# Reading an antibody's interface with replication factor A protein 3

The target is replication factor A protein 3 from Plasmodiidae: MDNMDEENNYNFHESNEVNYNEEFAQIKVGQLISEKYLADFINKDIFFIGEIMNIEGNVINVKSVNGNYVDCILKDNNFNTDSKYIGIKGIVSDDLKIIETRGIVLLQDINFEIVNDYINISMENKDSEVFIPSY

The starting binder is an antibody Fv with a heavy and a light chain: VH: EVQLVQSGAEVKKPGSSVKVSCKASGYTFTRYRYSWVRQAPGQGLEWMGEIIATNGITYYAQKFQGRVTITADESTSTAYMELSSLRSEDTAVYYCARIPLTVTSGVDYWGQGTLVTVSS VL: NFMLTQPHSVSESPGKTVTISCTRSSGKKGAAQLQWYQQRPGSAPTTVIYRAKYRPSGVPDRFSGSIDSSSNSASLTISGLKTEDEADYYCQSSDNRLYIRVFGGGTKLTVL

This is the structural model for those sequences.
Amino acid sequence: MDNMDEENNYNFHESNEVNYNEEFAQIKVGQLISEKYLADFINKDIFFIGEIMNIEGNVINVKSVNGNYVDCILKDNNFNTDSKYIGIKGIVSDDLKIIETRGIVLLQDINFEIVNDYINISMENKDSEVFIPSY
Amino acid sequence: EVQLVQSGAEVKKPGSSVKVSCKASGYTFTRYRYSWVRQAPGQGLEWMGEIIATNGITYYAQKFQGRVTITADESTSTAYMELSSLRSEDTAVYYCARIPLTVTSGVDYWGQGTLVTVSS
Amino acid sequence: NFMLTQPHSVSESPGKTVTISCTRSSGKKGAAQLQWYQQRPGSAPTTVIYRAKYRPSGVPDRFSGSIDSSSNSASLTISGLKTEDEADYYCQSSDNRLYIRVFGGGTKLTVL
């Protein structure tokens, strides 16, 4: 039940719609992670926040909230920005790069300590009994 | 040409300290990490710690926490490893190792090694 | 912390193929962050495989690496063995949460 699929069915008849009638146009942003967790999220949707260090075509080198470095591959082959910080909606590759899939967010004033604390707390509570409705 | 040249062999007494240098040339020093790896005679490779030259952040193996200090001097393009309270079992060849900044990277260049002998 | 286990030694004849295993102790399934280093007697190590399967420039294509995520292991395969391949081989991986690097115990390859 977690298909991020095409919705095309106005099904009014059967009671099991919960599994599939949600063409959820509101695609989940993906888990906000730092580079510490990249290996845990290979091939999964994630959100990554960091400081832009270098831009070369569609490849950017991003400093994480822990001061480590990650290569990110953007869709835009001619990316350029004045922003210091970026959020990337993407998938973690097998070699632990971030491949942008669903856009970026340009950010100005990011407190890395606060973001890092949030990430670590959310990772500690990942198995919490509090469920956001899922499919 | 990329070079990592380490300081020469040293003979030390137990209880003293040693500071090994690793001078980089042929590239931009601050775009890399530097690990220190040692090898006791007849033994395998043992990771000691690492510095990100870009921002000065260090990481240490728990075994060496409190005895090892890794530093980098941007003005001389030199990384250092200092090991204190030396014991005979610290006798080893100490290597510096250059690592690209990306967290997935391994060593791409090794220094020639520095023999440190600890004996009375 | 995890450990990386390698066989202590392997041997094979020139022209043949050898495979050296590297198994991570209990914990998460393997990651693509595994390197292989070659160390000839009296020399500093050199990198022969990075990120599990890629060769640096200058490393012969008879060196190859693979991962078996289901068994939490990696392998270095050297085909067409030559006498100059006689060396110690180390695998190395990392723990991103602890920011540490771990080497395997090393494998002595003898080419008879």

The site spans a target helix from Glu35 to Asp40, a strand region including Lys63, Asn68 and Tyr69, and a patch from Asp94 to Lys97. Numbering is sequential along each chain, and binder residues are marked heavy or light.

All structures and binding outcomes here are computed predictions, not measurements. Each candidate is compared with the parent, the best design so far.

## Around target Leu96, Tyr69 and Asp40

Problem: Light Gln33, in CDR-L1, rests against target Leu96. What does light Q33L do?

Solution: It is predicted to be tolerated, without a gain, so the parent stays. Leucine touches target Asp95 and Leu96, and light Arg51 no longer sits near the like-charged target Lys97. Either side chain seems adequate for packing here.

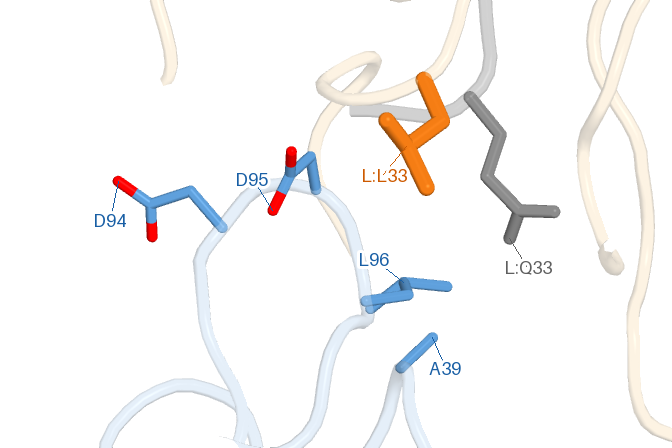
Light Q33L, with the old side chain gray, the new one orange, and target Ala39, Asp94, Asp95 and Leu96 blue. Here and below, any dashes link polar atoms that lie close in one sampled model; the discussion ignores those that don't recur across predictions.

Problem: Heavy Thr102, in CDR-H3, only grazes target Asn61, Tyr69 and Asp71. How does heavy T102G fare?

Solution: It underperforms badly in silico, with no reliable pose. Such faint contacts do not explain the loss, though glycine may make the loop too flexible.

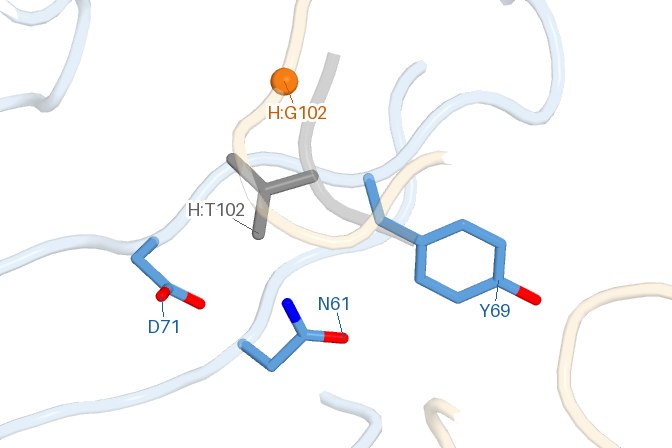
Heavy T102G with target Asn61, Tyr69 and Asp71.

Problem: Heavy Thr54, in CDR-H2, lies against target Tyr69. What follows from heavy T54W?

Solution: The candidate comes out far behind in the prediction and cannot be placed with confidence. Tryptophan's double ring is probably too bulky for this spot.

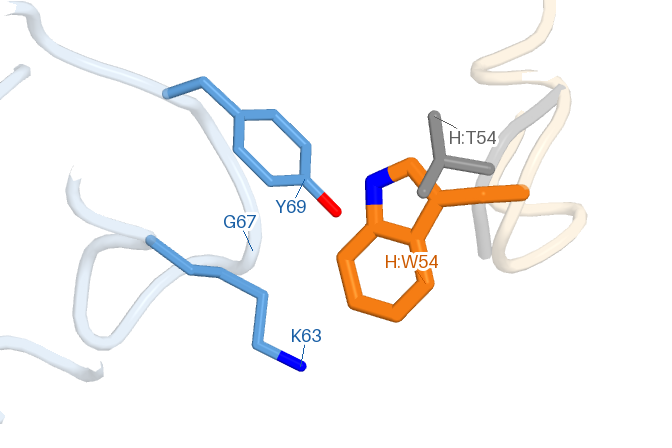
Heavy T54W laid onto the parent's pose, with target Lys63, Gly67 and Tyr69.

Problem: Light Lys28, in CDR-L1, forms a salt bridge with target Asp40. Does light K28N matter?

Solution: It comes out about level in the prediction, and the parent is kept. Asparagine makes no lasting contact, so this bridge appears dispensable, perhaps because light Arg97 also pairs with target Asp40.

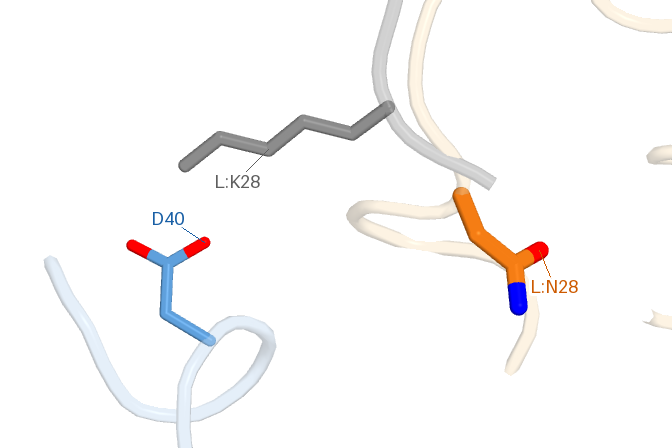
Light K28N with target Asp40.

## CDR-H3 at the strand, CDR-L3 at the helix

Problem: Heavy Leu101 leans on the ring of target Tyr69. What happens with heavy L101F?

Solution: The change is predicted to be very damaging, and no dependable pose emerges. Aromatic rings can stack, but the larger, flatter phenylalanine may not fit where leucine does.

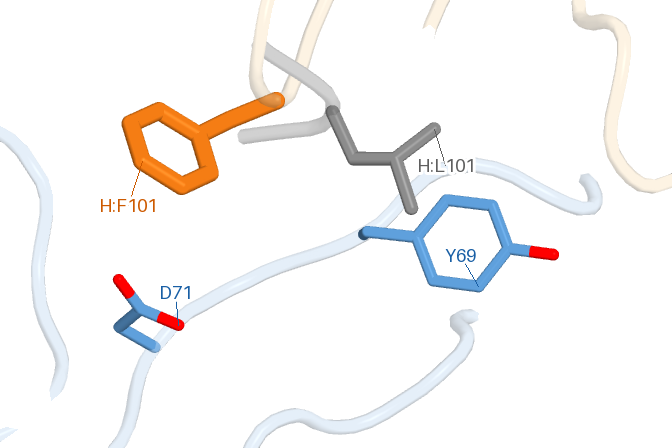
Heavy L101F laid onto the parent's pose, with target Tyr69 and Asp71.

Problem: Light Arg97 lies along target Lys36 and Tyr37 and forms a salt bridge with Asp40. How does light R97S compare?

Solution: It is predicted to destabilize the complex severely, leaving the pose uncertain. Serine has neither arginine's reach nor its charge, so it probably gives up packing and pairing together.

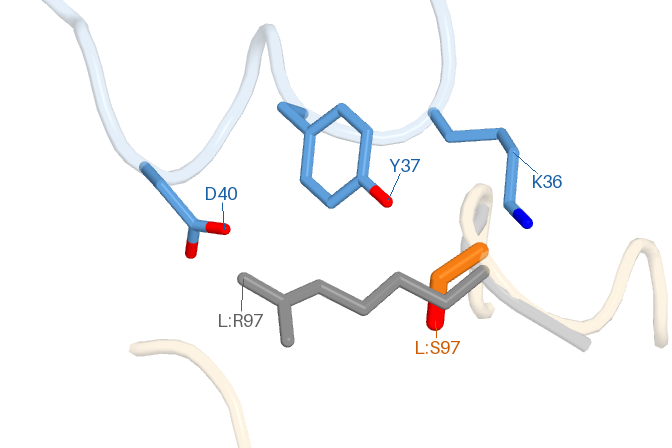
Light R97S laid onto the parent's pose, with target Lys36, Tyr37 and Asp40.

Problem: Heavy Val103 touches target Asn68 and shares a backbone hydrogen bond with target Tyr69. What does heavy V103H bring?

Solution: The candidate greatly underperforms in silico and has no convincing pose. A rigid, polar ring may sit poorly here and disturb the backbone pairing.

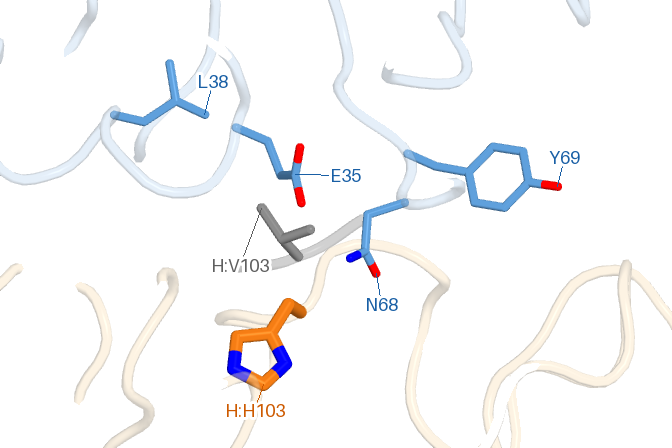
Heavy V103H laid onto the parent's pose, with target Glu35, Leu38, Asn68 and Tyr69.

Problem: Light Tyr99 hydrogen-bonds to target Glu35 and Asn66 while resting on Lys36. What comes of light Y99R?

Solution: The prediction puts it far behind, with no trustworthy placement. Arginine could in principle pair with target Glu35, but it likely loses the ring's packing and brings positive charge near Lys36.

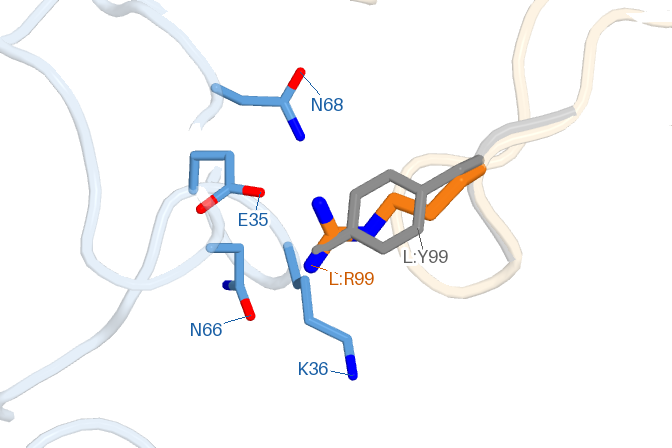
Light Y99R laid onto the parent's pose, with target Glu35, Lys36, Asn66 and Asn68.

Problem: Heavy L101V shortens the leucine that meets target Tyr69. How does this candidate do?

Solution: It is predicted to be highly damaging, and no clear pose forms. With phenylalanine also far behind, leucine's length and shape seem to matter beyond hydrophobicity alone.

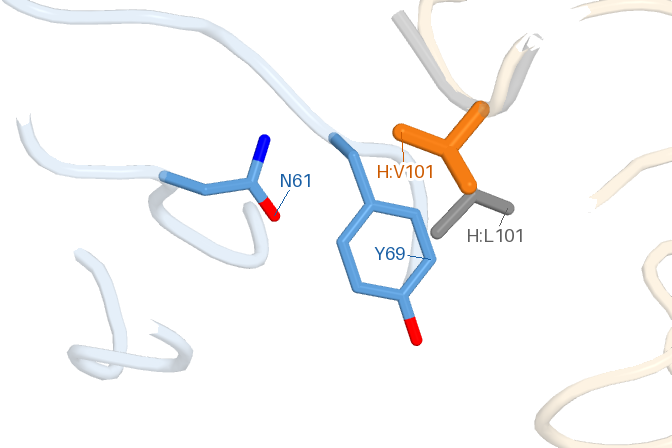
Heavy L101V laid onto the parent's pose, with target Asn61 and Tyr69.

## CDR-H2 and CDR-L1

Problem: Heavy T54D puts a negative charge where threonine touches target Tyr69. What is the effect?

Solution: The candidate outperforms the parent in silico and takes its place. Aspartate forms a salt bridge with target Lys63 and a hydrogen bond with Tyr69, while heavy Ile57 loses contact with target Gly67. A short acid probably complements the lysine without tryptophan's bulk.

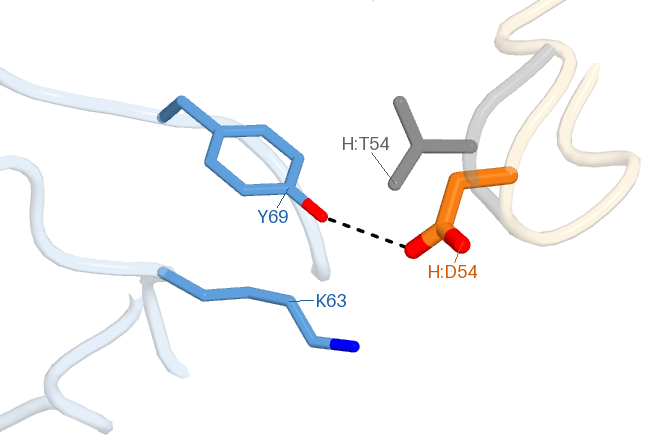
Heavy T54D with target Lys63 and Tyr69.

Problem: In this parent, light Gln33 hydrogen-bonds to the backbone of target Asp94 and touches Asp95 and Leu96. What does light Q33L do here?

Solution: It is again predicted to be neutral and is not carried forward. Leucine keeps the packing without the hydrogen bond, suggesting that the bond adds little.

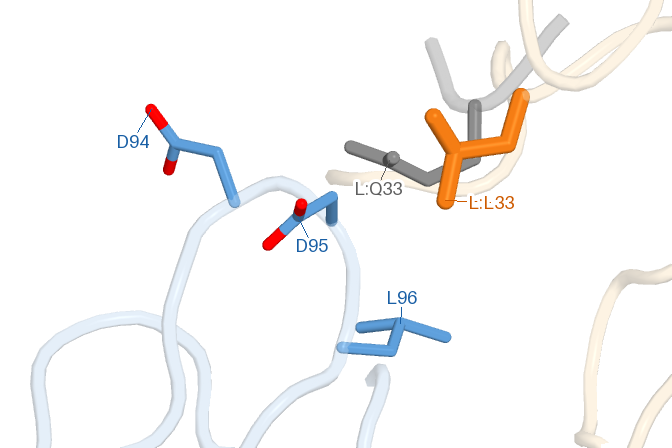
Light Q33L with target Asp94, Asp95 and Leu96.

Problem: Light Ala31 just brushes target Asp94. Does light A31N make a difference?

Solution: The two designs roughly tie in silico, so alanine stays. Asparagine finds no steady partner, as might be expected at the edge of an interface.

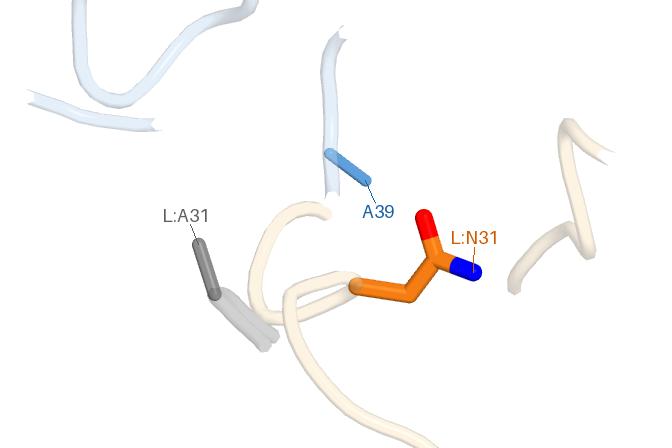
Light A31N, with the parent laid onto the new pose, and target Ala39.

## The heavy chain at target Asn68 and Tyr69

Problem: Heavy Leu101 still rests on target Tyr69. How does heavy L101V fare with heavy Asp54 present?

Solution: It comes out far behind in the prediction once more. Valine does touch target Tyr69, but the pose shifts, possibly to accommodate the shorter side chain.

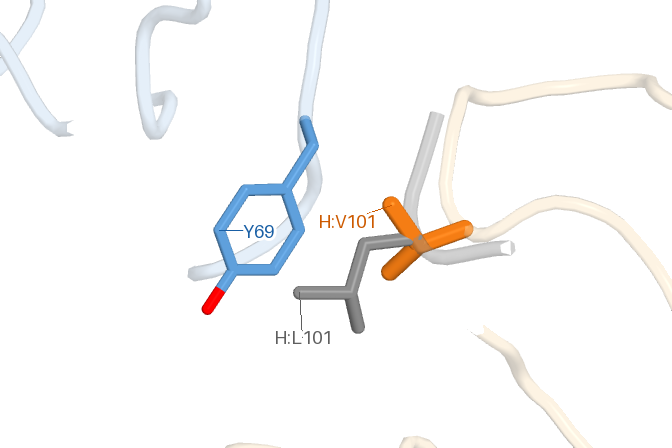
Heavy L101V with target Tyr69.

Problem: Heavy Val103 contacts target Asn68 and pairs with the backbone of Tyr69. What about heavy V103L?

Solution: The change is predicted to be tolerated, but does not displace the parent. Leucine preserves the backbone bond and packs against target Glu35 instead. Given the histidine result, this position seems to prefer aliphatic side chains.

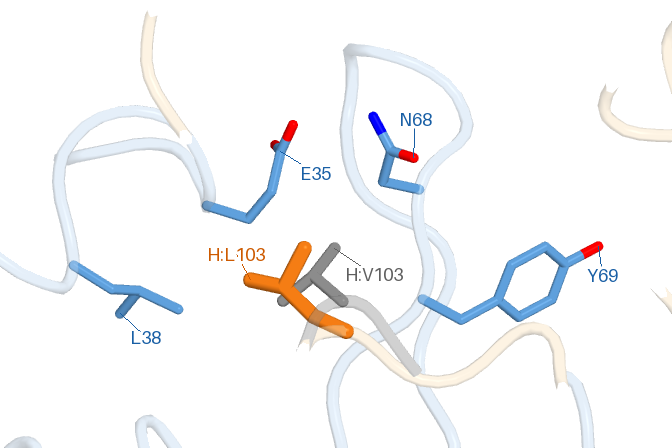
Heavy V103L with target Glu35, Leu38, Asn68 and Tyr69.

Problem: Heavy Tyr59, in CDR-H2, hydrogen-bonds to target Asn68. Where does heavy Y59Q land?

Solution: It underperforms in silico. Glutamine can form hydrogen bonds but holds no steady target contact here, probably because it lacks tyrosine's reach and rigidity.

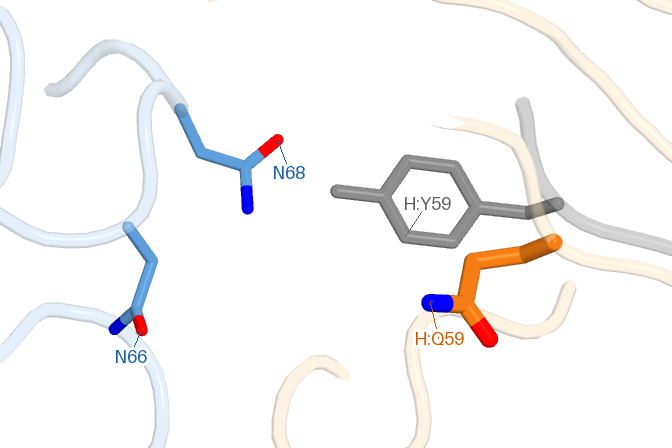
Heavy Y59Q with target Asn66 and Asn68.

## CDR-L3 between target Lys36 and Leu96

Problem: Light Asn96 makes only glancing contact with target Glu35, Lys36 and Leu96. What does light N96L do?

Solution: It is predicted to be advantageous, and the candidate becomes the parent. Leucine settles against target Lys36, and heavy Leu101 gains a backbone hydrogen bond with target Tyr69. Nonpolar packing on the lysine's hydrocarbon stem may help seat the whole binder.

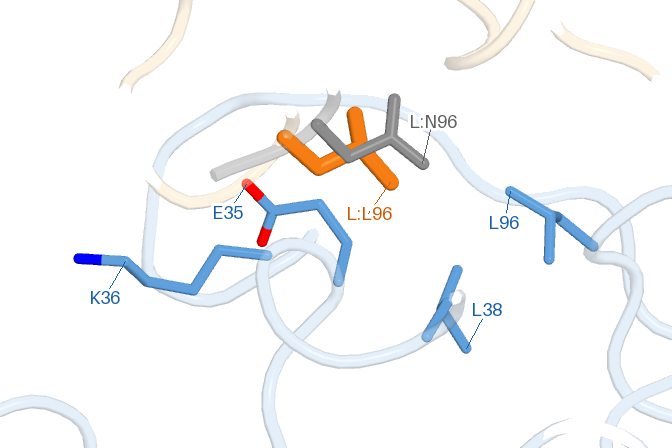
Light N96L with target Glu35, Lys36, Leu38 and Leu96.

Problem: Light Leu96 now sits against target Lys36. How does light L96F compare?

Solution: It comes out behind in the prediction, so leucine stays. Phenylalanine packs against target Leu96 instead. Heavy Asp54 and Tyr59 gain hydrogen bonds to target Tyr69 and Asn68, respectively, but heavy Leu101 loses its backbone bond. The larger ring may nudge the interface into a less favorable arrangement.

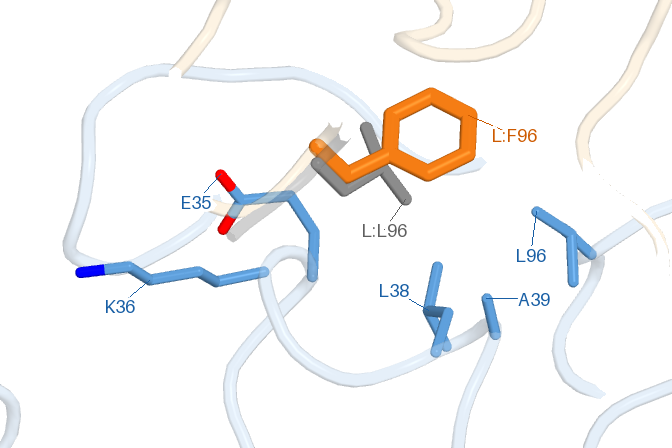
Light L96F with target Glu35, Lys36, Leu38, Ala39 and Leu96.

## The whole interface

The best design carries heavy T54D + light N96L: VH: EVQLVQSGAEVKKPGSSVKVSCKASGYTFTRYRYSWVRQAPGQGLEWMGEIIADNGITYYAQKFQGRVTITADESTSTAYMELSSLRSEDTAVYYCARIPLTVTSGVDYWGQGTLVTVSS VL: NFMLTQPHSVSESPGKTVTISCTRSSGKKGAAQLQWYQQRPGSAPTTVIYRAKYRPSGVPDRFSGSIDSSSNSASLTISGLKTEDEADYYCQSSDLRLYIRVFGGGTKLTVL

It comes out far ahead of the start in the prediction, and its interface is modelled with moderate confidence.

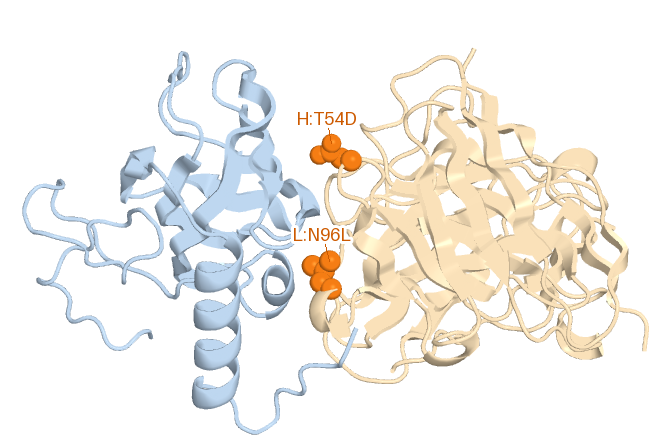
The final complex, with the target pale blue, the binder pale orange, and heavy T54D + light N96L as orange spheres.

Along the target's strand region, the predictions favor leucine at heavy 101 and valine or leucine at heavy 103, with their backbones bonded to target Tyr69. They also favor keeping heavy Thr102 and Tyr59, and placing aspartate at heavy 54 opposite target Lys63.

At the helix, they favor leucine at light 96 against target Lys36, arginine at light 97 reaching target Asp40, and tyrosine at light 99 bonding to target Glu35 and Asn66. Light 28, 31 and 33 accept the changes tried.

The predictions argue against glycine at heavy 102, valine at heavy 101, glutamine at heavy 59, serine at light 97 and arginine at light 99. They also disfavor the rings tried at heavy 54, 101 and 103 and light 96, where fit appears to count for more than added bulk.